Engineer: The target is a bacterial carrier domain-containing protein: MPDSTKLEHRIAALFSDKLNVQVPSLETDLIETGLVDSLTFVEFLAHLEQDFAIHVSLEDLEIDHFRTITSIAAFVATKSHNGIRASARK
The starting nanobody, numbered sequentially, is: DVQLVESGGGLVQPGGSLRLSCAASESISGIAALAWYRQGPGEQRELVAVILNGGRRLYADSVKGRFTISRDNAKNMVYLLMSNLRPEDTAVYYCNRLYSGPWGQGTQVTVSS

The predicted pose of the binder on its target:
């Protein structure tokens, strides 16, 4: 069983602890609520890449990947499983 | 919402260059991510380039090394400099906030000999 629940909580903590953004729930629509515009998005992506050892390309920025914390967690799980970025070896 | 109006499209030969402009109705300095999209005939709209409020730029693999996105927050402008254009770059190009609508009319780019 993938640990998507653990990933969801880690990503929620990233929003609250690193970005000072309180996201009300894991299913909150970050795009419709405008919370995505509240972010320093470059910092969000940098923390995501660093904390989960992944690389985000433009194709990865599809709206379905970043609409909710749940979607972001599923995306991170896919990227980590495929080993697309091996930055952890550095 | 900020309205974004695209311009600068046209007919260009393969290998040519073109600069697209996007004029915003309000300040863009607080917008986290601005993007250029394109839609070719019979295709879905696709993301081409993104520029983030920290200056990081991301490009589709098909345009990497040929296209450059930039933003000028003081002038409320976003640009797409396209070089070494190919027939497959033919599309209507749209500027918008990443993940946002509504869409403008776009600006047509046609690469044809």
């Amino acid at each position: 069983m993938p640990d998507s629940t653990k990933l969801e909580h880690r990503i929620a903590a990233l929003f609250s602890d690193k970005l000072n953004v309180q996201v009300p729930s894991l299913e909150t629509d970050l795009i419709e609520t405008g919370l995505v515009d509240s972010l320093t998005f470059v910092e969000f992506l940098a923390h995501l890449e660093q904390d989960f050892a992944i690389h985000v390309s433009l194709e990865d920025l599809e709206i379905d990947h970043f609409r909710t914390i749940t979607s972001i967690a599923a995306f991170v799980a896919t990227k980590s499983h495929n080993g697309i970025r091996a930055s952890a070896r550095k | 919402d900020v309205q974004l109006v695209e311009s600068g499209g046209g007919l260009v030969q393969p290998g040519g260059s073109l600069r697209l402009s996007c004029a915003a109705s309000e300040s863009i300095s607080g917008i986290a991510a601005l993007a250029w999209y394109r839609q070719g005939p019979g295709e879905q709209r696709e993301l081409v380039a993104v520029i983030l409020n920290g200056g990081r730029r991301l490009y589709a693999d098909s345009v990497k090394g040929r296209f450059t996105i930039s933003r000028d927050n003081a002038k409320n402008m976003v640009y797409l400099l396209m070089s070494n254009l190919r027939p497959e770059d033919t599309a209507v190009y749209y500027c918008n906030r990443l993940y946002s609508g509504p869409w403008g009319q776009g600006t047509q780019v046609t690469v044809s000999s």

Analyst: All structures and binding changes here come from computer predictions, not lab measurements.

Engineer: The first trial is Y59G+Y99V, in CDR2 and CDR3. What happens?

Analyst: Predicted affinity falls. Binder Tyr59 only grazes target Leu58 and Glu59, but Tyr99 packs against target Ile31, Leu61, Ile63 and Phe66 and hydrogen-bonds to the Leu61 backbone. The variant has no reliable pose. Losing the ring at 99 is a plausible cause, though the swaps aren't separated.

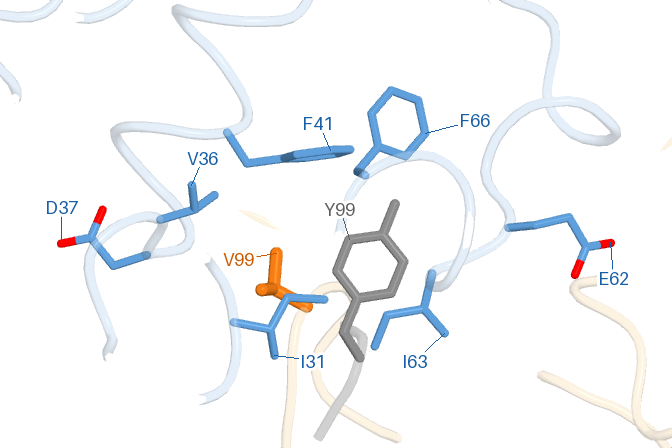
Y99V near target Ile31, Ile63 and Phe66, with the old side chain gray, the new one orange and target residues blue. Dashes in these pictures mark polar contacts in a single prediction; only those that persist from model to model count as bonds in the text.

Engineer: What about L58D in CDR2?

Analyst: Predicted binding is weaker, with no dependable pose. The binder's Leu58 rests on the target's own Leu58 and Leu61. Aspartate probably brings a charge that this greasy surface cannot satisfy.

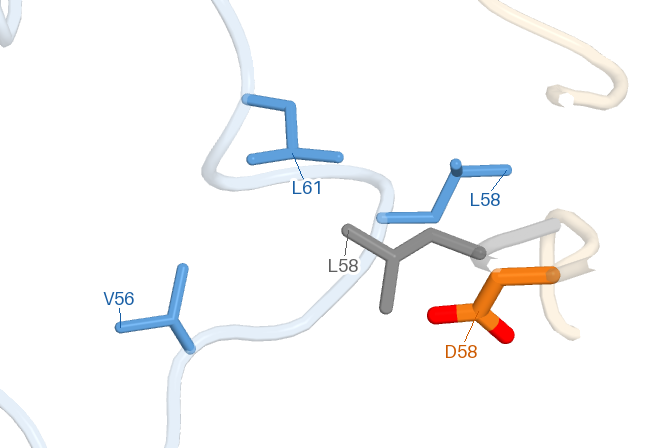
L58D beside target Val56, Leu58 and Leu61.

Engineer: And Y99T on its own?

Analyst: Predicted affinity decreases, and the placement becomes uncertain. Threonine is likely too short to cover the hydrophobic patch under binder Tyr99 or reach the target's Leu61 backbone.

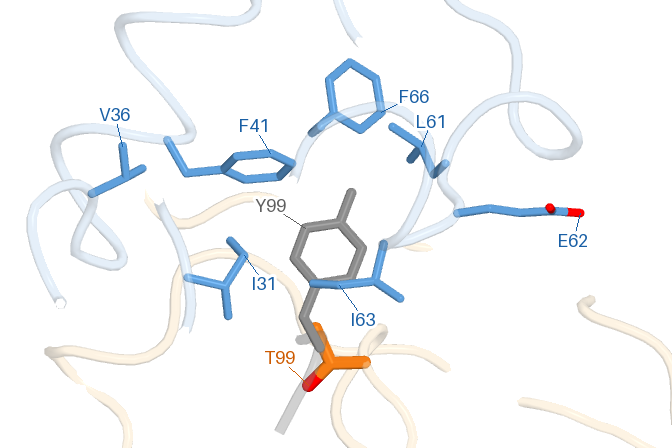
Y99T among target Ile31, Leu61, Ile63 and Phe66.

Engineer: How does L52I+Y59D do, both in CDR2?

Analyst: The pair is expected to hurt. Binder Leu52 packs against target Phe41 and Val42, while Tyr59 lies near target Glu59. Isoleucine's different branching could spoil the fit, or aspartate could repel the glutamate. No credible pose emerges, and either swap may be responsible.

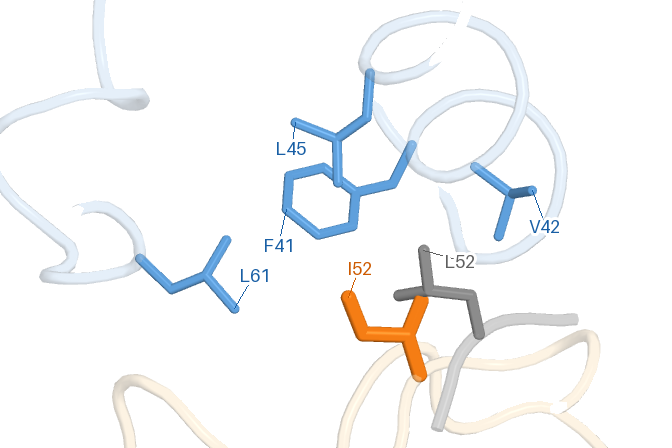
L52I near target Phe41, Val42 and Leu45.

Engineer: What does L52V do alone?

Analyst: Predicted affinity falls, again without a settled pose. Valine stays hydrophobic but is shorter and branches next to the backbone, so it may not reach the target helix carrying Phe41 and Val42.

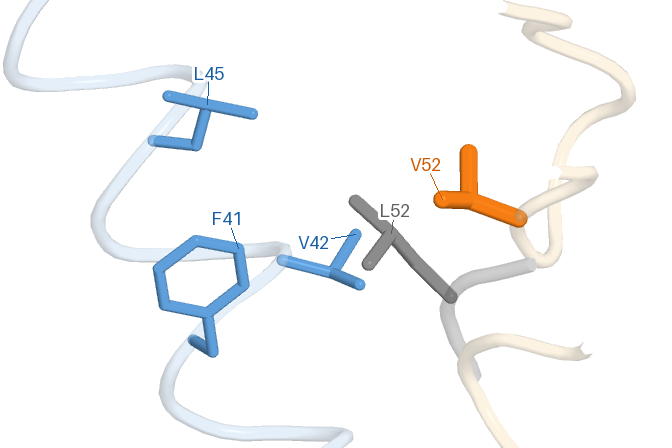
L52V facing target Phe41, Val42 and Leu45.

Engineer: And G54N, also in CDR2?

Analyst: Predicted affinity rises, and this becomes the reference. Binder Gly54 hardly meets target Val42, whereas asparagine has a side chain to lay against it. Binder Asn53 also gains contact with target Leu39, and binder Leu58 with target Ser57, while binder Leu52 loosens from Val42. The gain may reflect the whole loop settling differently.

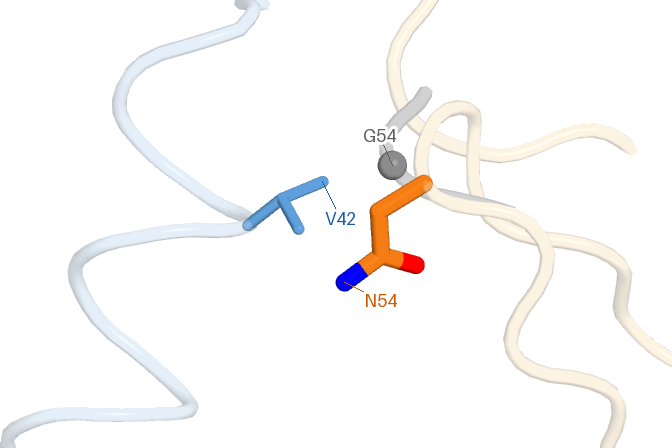
G54N next to target Val42.

Engineer: What comes of Y99W?

Analyst: Predicted affinity is about unchanged, so the reference keeps tyrosine. Tryptophan retains target Ile31, Phe41, Leu61, Ile63 and the backbone hydrogen bond, adding Glu62 and Phe66 but dropping Val36. Binder Asn53 also loses target Leu39, so gains and losses may cancel.

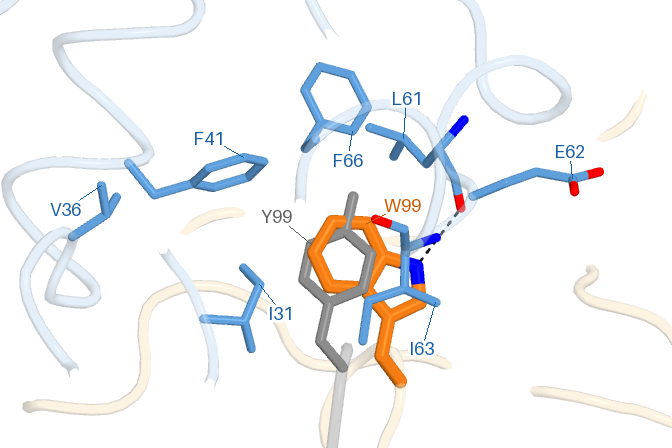
Y99W among target Ile31, Val36, Phe41, Leu61 and Phe66.

Engineer: How about A32G+L52F, in CDR1 and CDR2?

Analyst: Predicted binding is stronger, and both swaps enter the reference. Binder Ala32 packs on target Ser38, whereas Gly32 forms a backbone hydrogen bond with it, perhaps because glycine allows a closer approach. Binder Phe52 sits against target Val42 and Leu45, which leucine only brushes in the previous reference. Binder Val50, Asn54 and Leu58 lose contacts with target Leu58, Val42 and Ser57, respectively. Neither swap can take the credit alone.

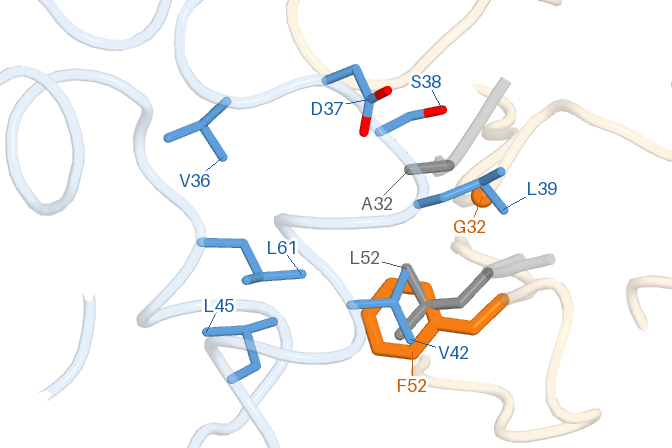
A32G+L52F near target Ser38, Val42 and Leu45.

Engineer: What does V50Y do in CDR2?

Analyst: Predicted affinity falls sharply. Binder Val50 only skims target Leu58 and Leu61, but light contact need not mean spare room. Tyrosine yields no reliable pose, possibly because its ring crowds the interface.

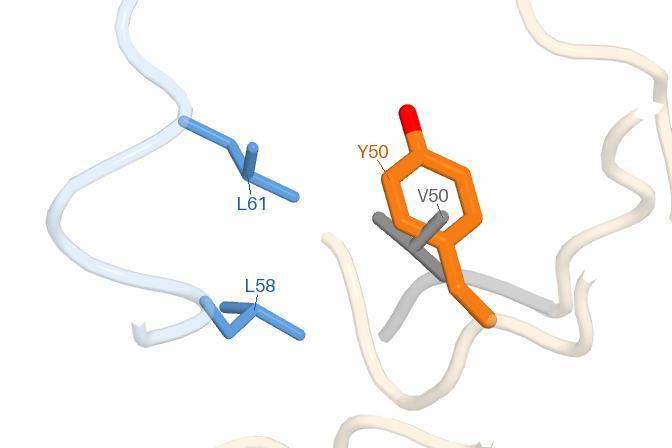
V50Y beside target Leu58 and Leu61.

Engineer: And L58V?

Analyst: Predicted binding is much weaker, and the pose is uncertain. Valine probably cannot span target Leu58 and Leu61 as the binder's leucine does, suggesting that hydrophobicity alone is insufficient here.

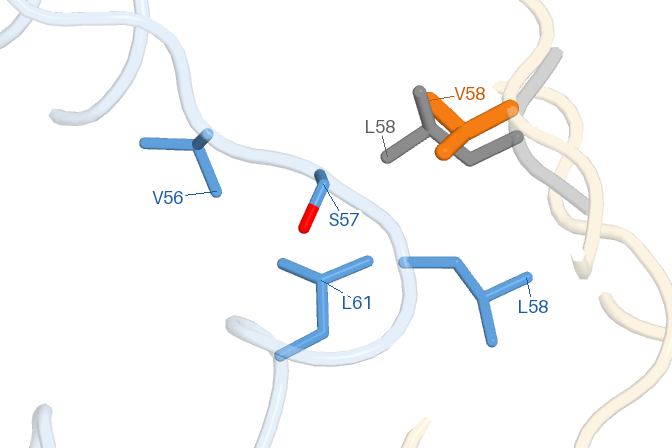
L58V near target Val56, Ser57, Leu58 and Leu61.

Engineer: What about N53T in CDR2?

Analyst: Predicted affinity holds roughly steady, and the swap isn't kept. Binder Asn53 touches target Leu39 in this reference, and threonine does likewise, so either small polar side chain seems adequate. Binder Asn54 regains target Val42 without evident benefit.

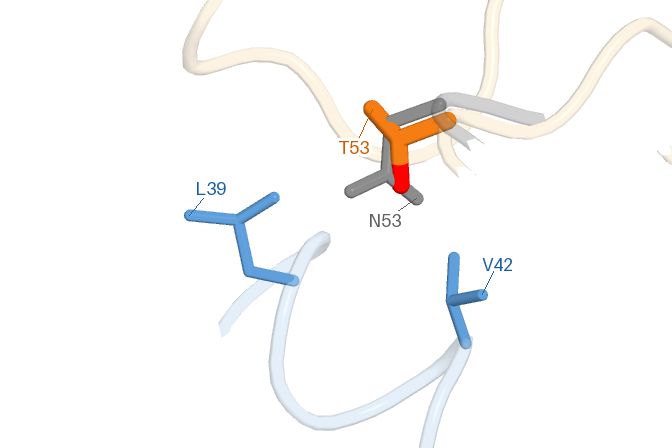
N53T beside target Leu39 and Val42.

Engineer: And the combination V50Y+N53L?

Analyst: Predicted affinity decreases steeply, with no trustworthy pose. Leucine at binder position 53 might seem a good partner for target Leu39, but it doesn't rescue V50Y. Since that swap produces a large drop alone, this says little about the leucine.

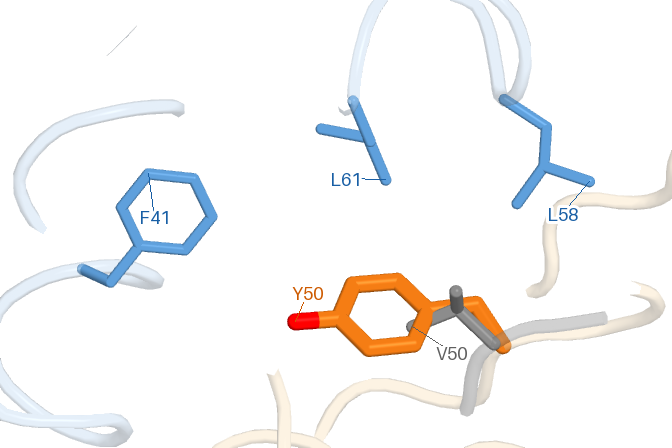
V50Y near target Phe41, Leu58 and Leu61.

Engineer: How does G32S+L98V fare, in CDR1 and CDR3?

Analyst: It is expected to hurt badly. In the reference, binder Gly32 hydrogen-bonds to target Ser38, and binder Leu98 leans on target Phe41. Serine could obstruct the close approach, and valine could fall short of the ring. The variant's placement is unresolved, as is each swap's share.

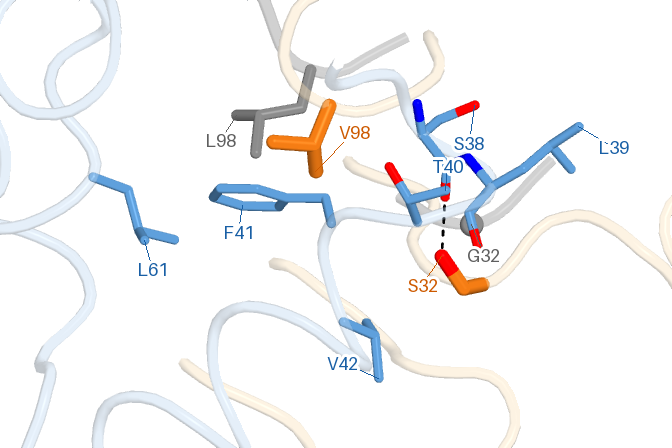
G32S+L98V near target Ser38, Leu39 and Phe41.

Engineer: What about G32N+L98R at the same positions?

Analyst: Predicted binding is far weaker, with no convincing pose. Asparagine adds bulk by target Ser38, and arginine brings a charge to the hydrophobic contact with target Phe41. Either could be the problem.

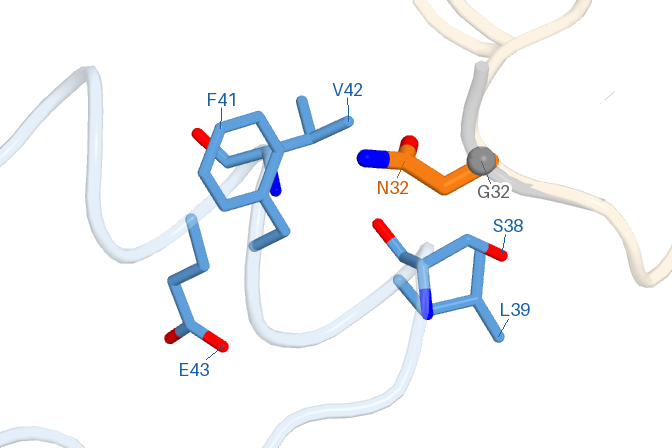
G32N laid onto the reference's pose, near target Ser38, Leu39 and Val42.

Engineer: And V50A+L98Y?

Analyst: Predicted affinity drops heavily, leaving no clear pose. Alanine may withdraw the binder's light touch on target Leu58 and Leu61, while tyrosine may be too bulky beside target Phe41. This trial can't distinguish those explanations.

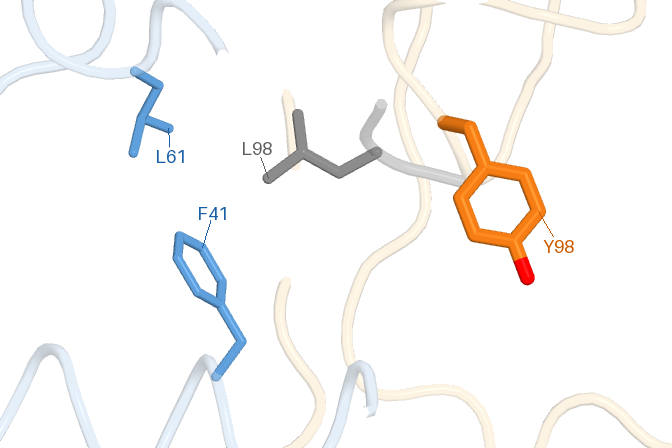
L98Y laid onto the reference's pose, near target Phe41 and Leu61.

Engineer: What does Y99W do on the present reference?

Analyst: Predicted affinity increases greatly, making this the new reference. Tryptophan keeps tyrosine's contacts with target Ile31, Phe41, Leu61 and Ile63, and the hydrogen bond to the Leu61 backbone. Its broader ring also reaches target Glu62 and Phe66.

It makes those same contacts in the earlier, neutral trial, so they don't fully explain the gain. The binder now carries A32G+L52F, and Asn53 doesn't lose target Leu39 this time. The swap's value apparently depends on its surroundings.

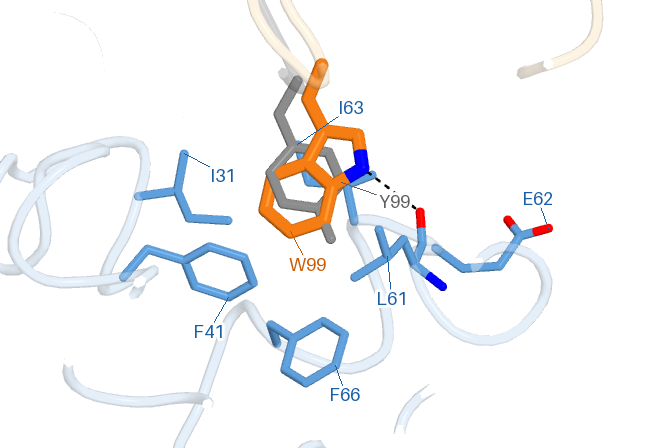
Y99W among target Ile31, Phe41, Leu61, Glu62, Ile63 and Phe66.

Engineer: How about L58W?

Analyst: Predicted affinity falls a long way, and no reliable pose remains. Tryptophan is probably too large for the space that the binder's leucine fills against target Leu58 and Leu61.

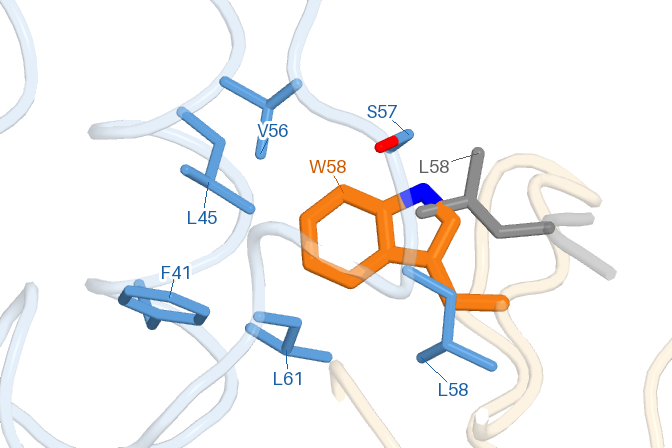
L58W near target Leu45, Val56, Leu58 and Leu61.

Engineer: And L58S?

Analyst: Predicted binding is much weaker, although the binder still has a pose. Serine touches target Leu58 but misses Leu61, and binder Val50 loses target Leu61 too. A small polar side chain seems to leave that hydrophobic surface poorly covered.

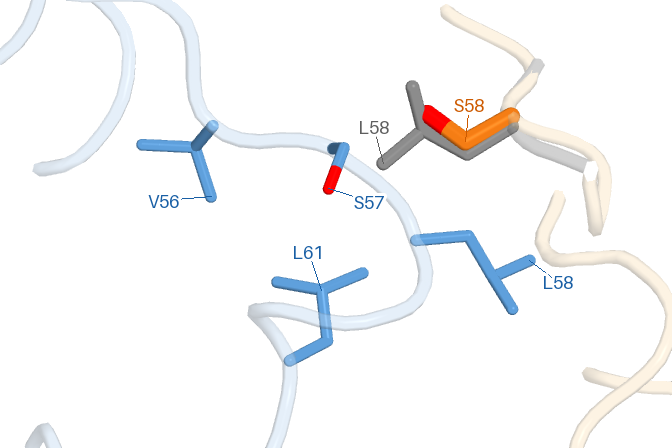
L58S near target Val56, Ser57, Leu58 and Leu61.

Engineer: Which design comes out best overall?

Analyst: The one carrying A32G+L52F+G54N+Y99W, with a confidently modelled interface and far stronger predicted binding than the start: DVQLVESGGGLVQPGGSLRLSCAASESISGIGALAWYRQGPGEQRELVAVIFNNGRRLYADSVKGRFTISRDNAKNMVYLLMSNLRPEDTAVYYCNRLWSGPWGQGTQVTVSS

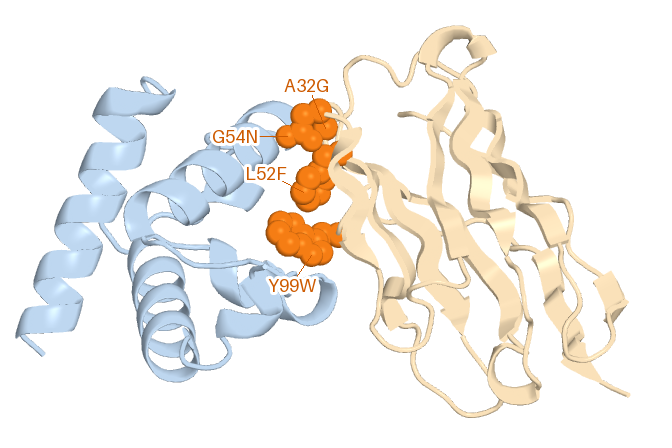
The whole final complex, with the target pale blue, the binder pale orange and side chains that differ from the start as orange spheres.

Engineer: So what does this target want from a binder?

Analyst: The predictions favor closely fitted hydrophobic packing, supported by polar contacts. Binder position 99 wants a large aromatic that covers target Ile31, Phe41, Leu61, Ile63 and Phe66 and hydrogen-bonds to the Leu61 backbone. Tryptophan does best once the binder has Gly32, by target Ser38, and Phe52, against target Val42 and Leu45, two residues that are favored as a pair.

Binder position 58 prefers leucine to every replacement tried, covering target Leu58 and Leu61 with help from binder Leu47 and Val50. Asparagine is favored over glycine at binder position 54, by target Val42, while position 53 accepts asparagine or threonine against target Leu39. Binder Arg56 forms a salt bridge with target Glu49 and a hydrogen bond to the target's Val56 backbone. Binder Asp61 makes a backbone hydrogen bond with target Glu59 despite their like charges. Neither Arg56 nor Asp61 is varied here.

The predictions argue against small side chains at binder positions 52 and 99, tyrosine at 50, and changing the size or polarity of 58. Keeping binder Gly32, Tyr59 and Leu98 also looks prudent, though that evidence comes only from paired swaps.